Q: What is the target, and where is its site? These are the sequences.

Target: MLPREKRLSKSKDIKNILKNGKRVSMNGMSLYVLEGRGRIGFITTRGFKNAVCRNRARRRVRGAFESEKISLDNYDLLFVIRPEVSNLDFSEIQETVRGLISDVKNR

Starting minibinder: VKRRRIYALAPIEAESLSDDEIHRGLLFVLHLLDNGEDEGVVVEDEEEGEPLEEIAERGKKMFFEIEIEED

The two are predicted to dock like this:
Amino acid sequence: MLPREKRLSKSKDIKNILKNGKRVSMNGMSLYVLEGRGRIGFITTRGFKNAVCRNRARRRVRGAFESEKISLDNYDLLFVIRPEVSNLDFSEIQETVRGLISDVKNR
Amino acid sequence: VKRRRIYALAPIEAESLSDDEIHRGLLFVLHLLDNGEDEGVVVEDEEEGEPLEEIAERGKKMFFEIEIEED
């Protein structure tokens, strides 16, 4: 679990990254990136069967990101997670996270 | 600092939403929350109320689960 100071969780900061950040999307996930101080946040959307499924999807995406050990100290990240993520195994989520970060860096 | 998990129902009726529609819905919900306006936004503790998925399905509304820290 990420430390509290590494979480992107204030309403104004989330609005700022949505308005001003770069967005890339792949396999039921969207990633927003903005210059910042290494914070990360996760949002789930409608369409999950229940709260357990939403929480599992969020945990799997967070775990996949943490497993990649990517240093983003100068950026804030926001993942927006759709129910289609539930159709992916863990390695596919890892590849998607890797692809999202690669795509946003090329923009 | 208090942490809250916010379940917000946007007033957008849609069975399937594009990434752009989700983006605009998130901004709309967060705008309402920041301004103290809760028209079209429902904030509930899932343990104390009807599951948000059932409310959204019955009303065909969008919702988001967002973890917000309050000062």

A: The target is the protein component of bacterial ribonuclease P, an enzyme that trims tRNA precursors. The site spans strands, including residues 40 to 45, and nearby helices and loops, and is rich in arginine and lysine. All structures and effects described here are computer predictions, with no experimental confirmation.

Q: The first step is L to E at position 26, in the binder's first helix. What happens?

A: The starting design has no reliable pose, so L26 has no known contacts. The replacement is predicted to impair binding. The variant has no reliable pose either, leaving the cause unclear, and the start remains the current lead.

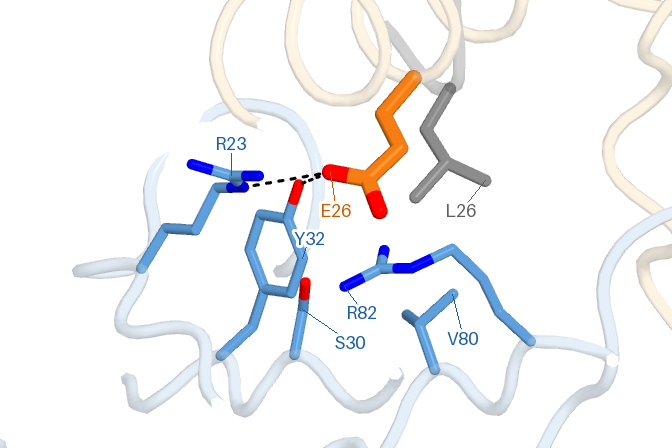
L to E at position 26 near target Y32, V80 and R82, with the old binder overlaid on the new pose, the old side chain gray, the new orange and target residues blue. Throughout, dashed lines are the polar contacts of just the one model drawn; a bond that most other predictions lack is treated as absent in the text.

Q: What about D to Y at position 71, the binder's last residue?

A: D71 likewise has no contacts to assign. Predicted binding is weaker, and the replacement is dropped. There is still no dependable pose to explain the result.

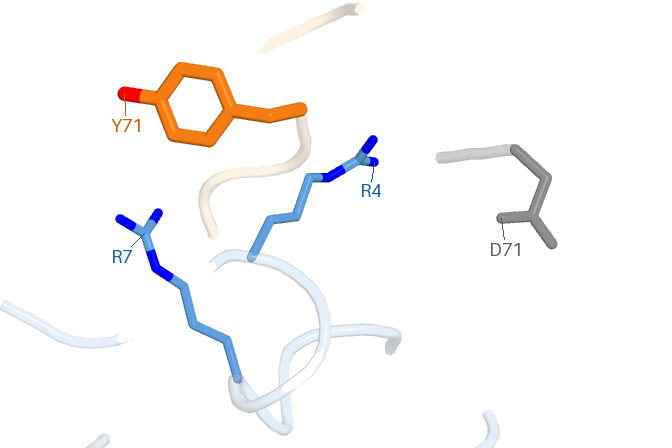
D to Y at position 71 near target R4 and R7, with the old binder overlaid on the new pose.

Q: And L to P at position 17?

A: This loop leucine also starts without defined contacts. Proline is predicted to improve binding, and the variant becomes the current lead. A credible pose appears, with the binder's P17 backbone hydrogen-bonded to target R82. Proline restricts backbone motion, so it may hold the loop in a suitable shape.

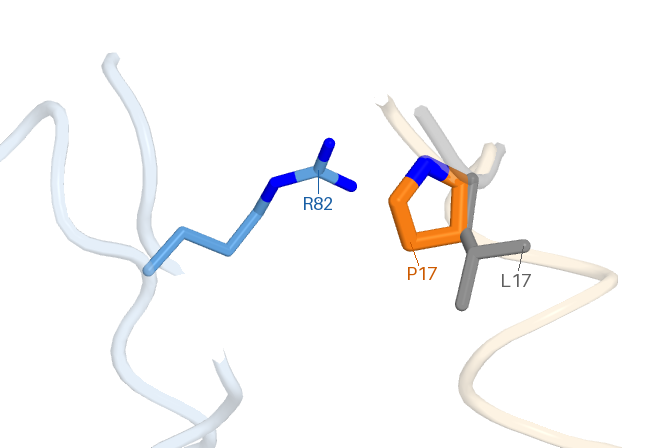
L to P at position 17, with target R82.

Q: How does Y to W at position 7 fare?

A: Y7, in the binder's first strand, only grazes target R54. Predicted binding is about the same, so tyrosine stays. Tryptophan finds no lasting contact, suggesting that this position contributes little.

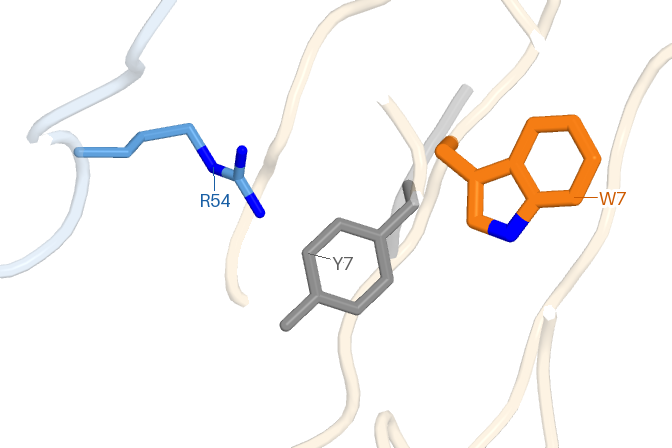
Y to W at position 7, with target R54.

Q: What does F to W at position 63 do?

A: F63, in the binder's third strand, makes a backbone hydrogen bond with target R46 and rests against R46 and R54. Predicted binding is essentially unchanged, and the current lead stands. Tryptophan keeps these contacts and adds target T45, while binder E57 loses its salt bridge to R46. Gain and loss may cancel.

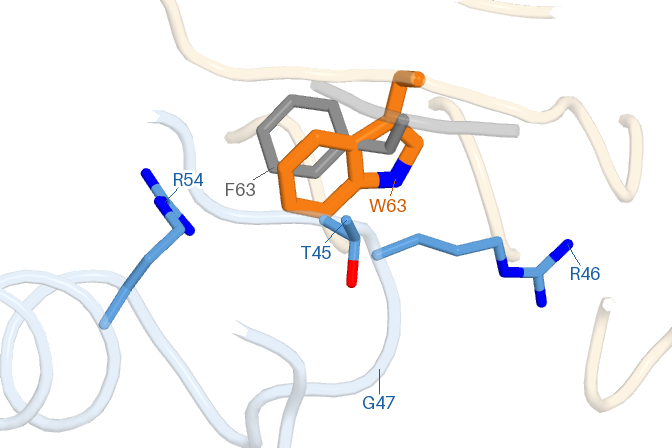
F to W at position 63, with target T45, R46 and R54.

Q: And next door, F to Q at position 64?

A: The binder's F64 lies against target I43 and T45. Glutamine is predicted to diminish binding greatly and is not kept. The pose becomes unreliable, probably because a polar amide cannot replace a broad hydrophobic ring on this strand surface.

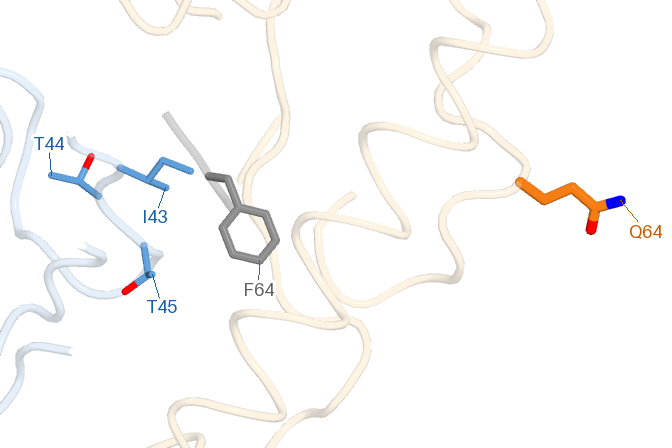
F to Q at position 64 near target I43, T44 and T45, overlaid on the earlier pose.

Q: What follows from R to L at position 5?

A: R5, in the binder's first strand, sits near the like charge of target R58. Predicted binding hardly moves, so arginine stays. Leucine removes the charge but makes no stable contact, and the repulsion apparently costs little.

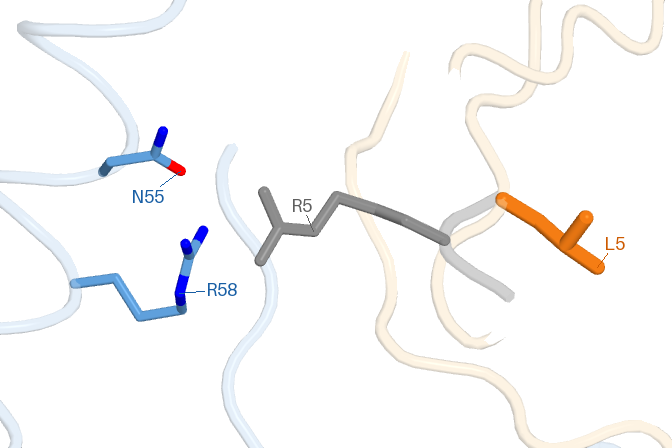
R to L at position 5, with target N55 and R58.

Q: How about E to M at position 53, in the binder's second helix?

A: E53 touches target N50, hydrogen-bonds to the A51 backbone and forms a salt bridge with R54. Methionine is predicted to boost binding greatly, giving a new current lead. The pose shifts, and M53 settles against target R46 and R54. The backbones of binder A14 and E15 gain hydrogen bonds to R46, while binder E57 loses its salt bridge there and F63 loses its packing on both arginines. Methionine suits the hydrocarbon stems of arginines, but the benefit may come largely from the rearrangement.

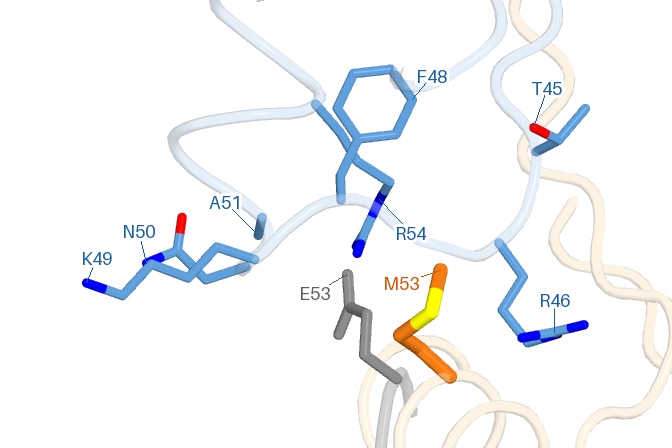
E to M at position 53, with target R46, N50, A51 and R54.

Q: In the same helix, what about E to Y at position 50?

A: The binder's E50 forms a salt bridge with target R54. Predicted binding stays level, and the replacement is not adopted. Tyrosine merely brushes target A51, R54 and N55, but binder E57 regains its salt bridge to R46, which may compensate.

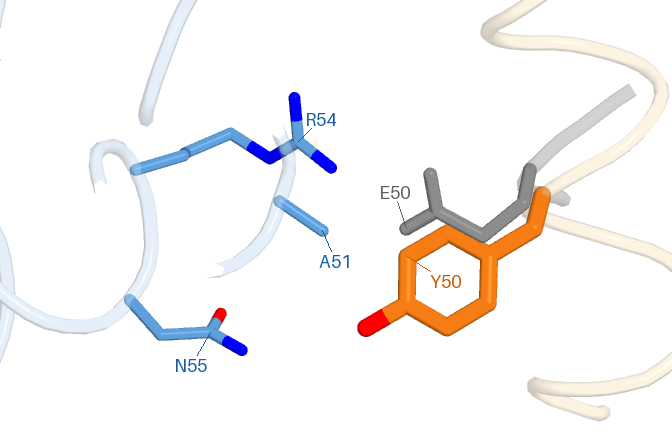
E to Y at position 50, with target A51, R54 and N55.

Q: What happens with I to Y at position 66?

A: I66, in the binder's third strand, presses against target I43. Predicted binding is far weaker, so isoleucine stays. No trustworthy pose remains. The long ring and its hydroxyl probably fit poorly into a space suited to a compact nonpolar side chain.

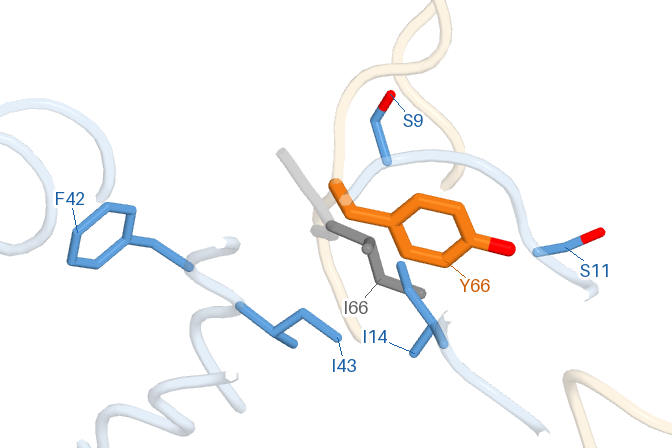
I to Y at position 66, with target I14, F42 and I43.

Q: And I to Q at position 22?

A: From the binder's first helix, I22 nestles against target T45 and R82. The replacement is predicted to impair binding severely and is discarded. The pose is no longer dependable, suggesting that this spot needs hydrophobic packing that glutamine cannot supply.

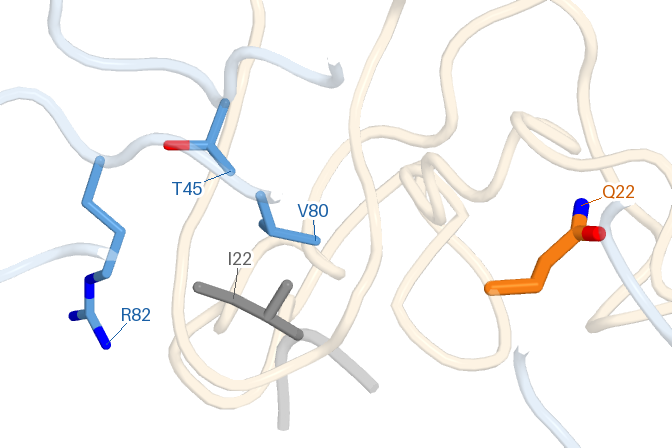
I to Q at position 22 near target T45, V80 and R82, overlaid on the earlier pose.

Q: The next step combines A to K at position 14, E to Y at position 57, K to V at position 61 and E to Q at position 65. What results?

A: Binder A14 and K61 make backbone hydrogen bonds to target R46, while binder E57 leans on R46 and hydrogen-bonds to the G47 backbone. Binder E65 hydrogen-bonds with target T44 and forms salt bridges with R54 and R58. The set is predicted to diminish binding sharply, and none of it is kept. No reliable pose survives. Removing acids and disturbing the surroundings of R46 could both matter, but no single replacement can be blamed.

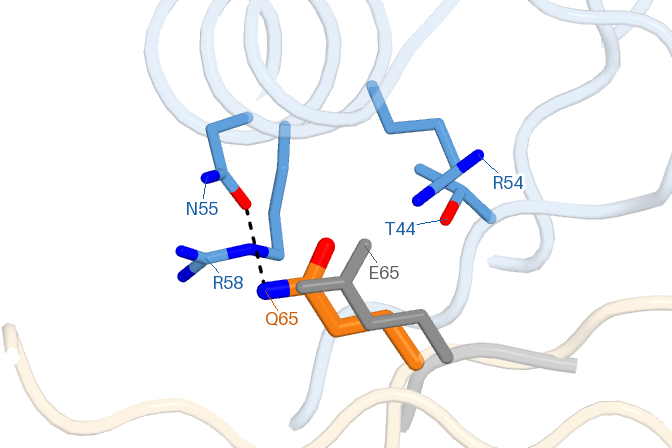
E to Q at position 65, with target T44, R54 and R58.

Q: What about I to S at position 22?

A: The binder's I22 still rests on target T45 and R82. With serine, predicted binding is much weaker, and the current lead is unchanged. Again the pose is uncertain. Both a small and a longer polar residue fare poorly, pointing to a need for nonpolar bulk.

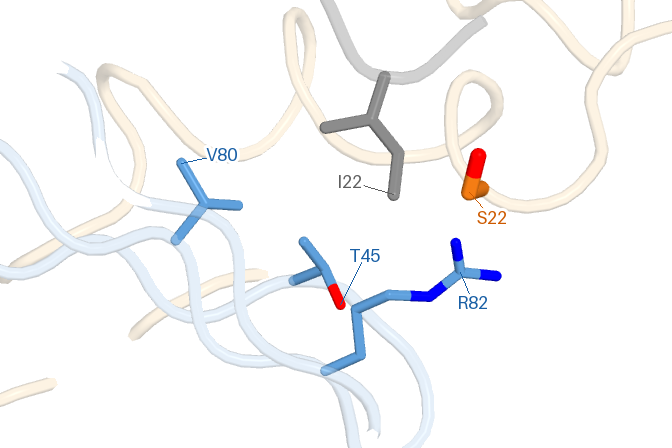
I to S at position 22 near target T45, V80 and R82, overlaid on the earlier pose.

Q: And E to R at position 65?

A: The binder's E65 pairs backbones with target T44 and bridges to R54 and R58. Arginine is predicted to impair binding greatly and is rejected. The model finds no convincing pose, probably because attraction to those arginines turns into repulsion.

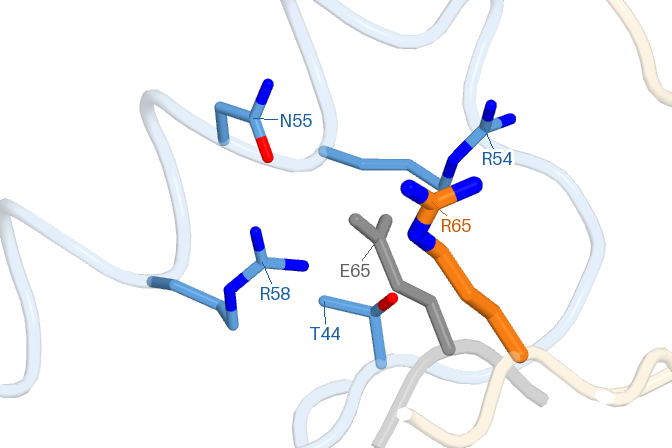
E to R at position 65, with target T44, R54 and R58.

Q: What comes of combining D to E at position 20, I to K at position 22, D to E at position 34 and K to D at position 60?

A: Binder D20 forms a salt bridge with target R23, and binder I22 contacts target T45 and R82. Binder D34 hydrogen-bonds to target S11 and pairs with K15, while binder K60 lies along target R46. Predicted binding is far weaker, so all are dropped. The pose is unreliable. Lysine at position 22 is a plausible cause, given the earlier polar replacements there, but this step does not isolate it.

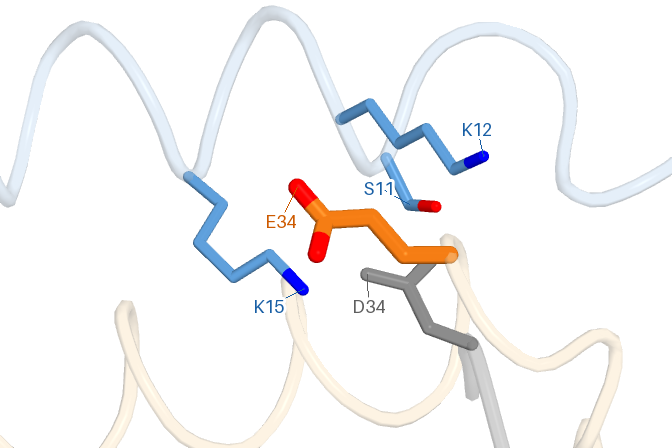
D to E at position 34 near target S11, K12 and K15, overlaid on the earlier pose.

Q: How does I to T at position 68 turn out?

A: I68, in the binder's third strand, touches target I14. Predicted binding is little changed, and isoleucine is retained. Threonine still reaches I14, perhaps because its similar branched shape is enough.

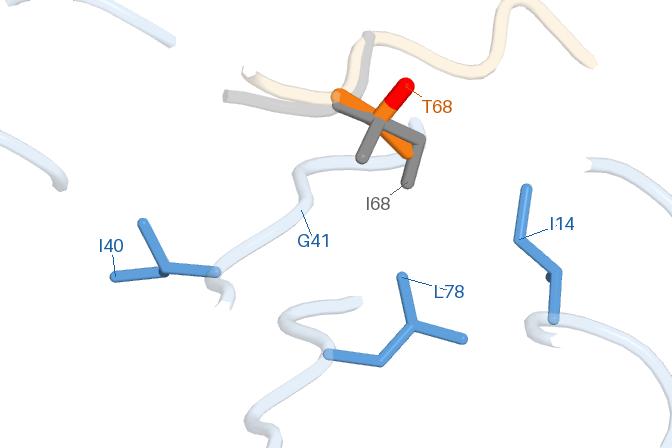
I to T at position 68, with target I14, I40 and G41.

Q: And L to Y at position 33?

A: L33, in the binder's first helix, sits against target L8 and S11. Tyrosine is predicted to diminish binding and is not kept. It retains S11 but loses L8. Along the helix, binder H23 loses its packing on target Y32, while binder L26 and L27 gain contacts with target V80 and K15. The larger ring may nudge the helix into a poorer fit.

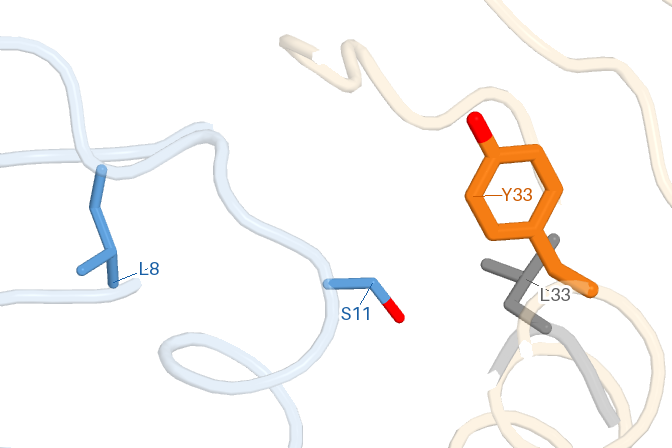
L to Y at position 33, with target L8 and S11.

Q: What about E to S at position 13, L to M at position 30, E to N at position 37 and E to D at position 65 together?

A: The binder's loop residues E13 and E37 have no lasting contacts, and its L30 lies against target S11, I14 and K15. Its E65 engages target T44, R54 and R58. The combination is predicted to improve binding and becomes the current lead.

Binder S13 and N37 make no stable contacts, and M30 keeps target I14 and K15. Binder D65 loses a hydrogen bond to target T44 but keeps the backbone pairing and both salt bridges, and now packs against R54 as binder M53 leaves it. Binder R4, R5 and A56 gain contacts with target R7, N55 and R46, respectively. Keeping an acid at position 65 probably preserves the charge match, but no replacement can take sole credit.

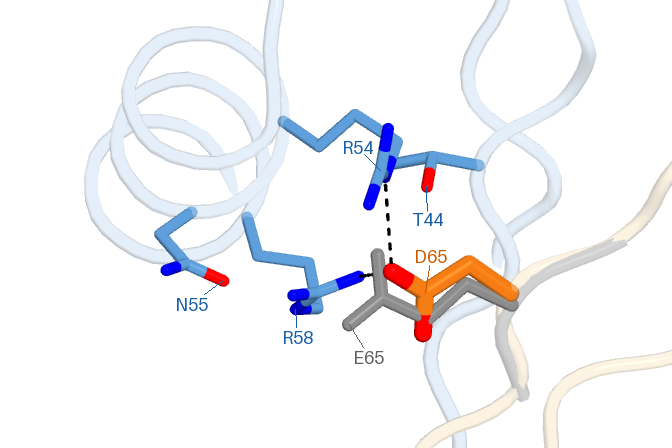
E to D at position 65, with target T44, R54 and R58.

Q: And K to L at position 61?

A: K61, in a binder loop, hydrogen-bonds to target R46 through its backbone. Predicted binding is much weaker with leucine, so lysine stays. The bond survives, but binder K60 loses its own backbone bond to R46 and binder E70 loses a salt bridge to target K10, while binder E57 gains one to R46. The loop may be disturbed, though the contacts do not fully explain so large an effect.

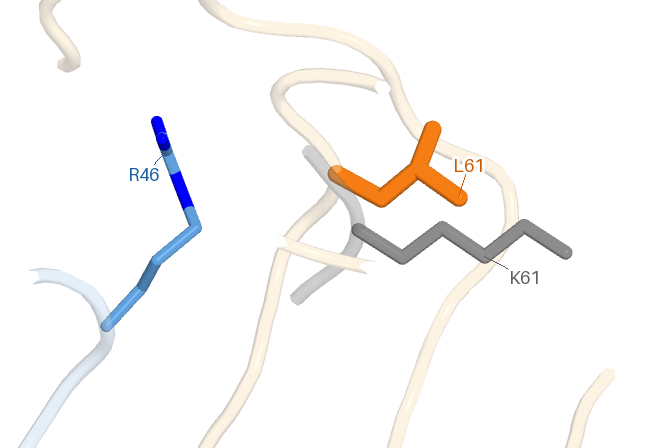
K to L at position 61, with target R46.

Q: Which design comes out best overall?

A: It carries S13, P17, M30, N37, M53 and D65. Its predicted binding is far stronger than the start's, and its interface is modelled with confidence.

Final sequence: VKRRRIYALAPISAESPSDDEIHRGLLFVMHLLDNGNDEGVVVEDEEEGEPLMEIAERGKKMFFDIEIEED

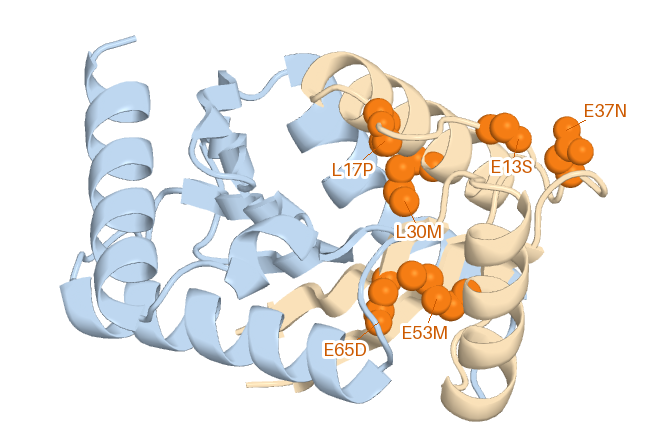
The final complex, with the target pale blue, the binder pale orange and side chains that differ from the start as orange spheres.

Q: So what does this target want from a binder?

A: The predictions favor a strand that pairs backbones with target I40, F42, T44 and R46, using binder positions 69, 67, 65 and 63. Acidic side chains at 65, 67 and 69 meet target R54, R58 and R62, though only position 65 is varied. Between them, aromatic F64 and compact, nonpolar I66 cover target I43.

Alongside, the predictions favor a helix with a hydrophobic face, with binder I22 against target T45 and R82, and binder positions 26, 30 and 33 extending over target L18, I14 and S11. Proline at binder position 17 and methionine at 53 appear to help set the pose, in which binder loop backbones gather around target R46.

Binder positions 5, 7, 50, 63 and 68 tolerate the replacements tried. The predictions argue against polar residues at 22 or 64, tyrosine at 33 or 66, leucine at 61 and a positive charge at 65.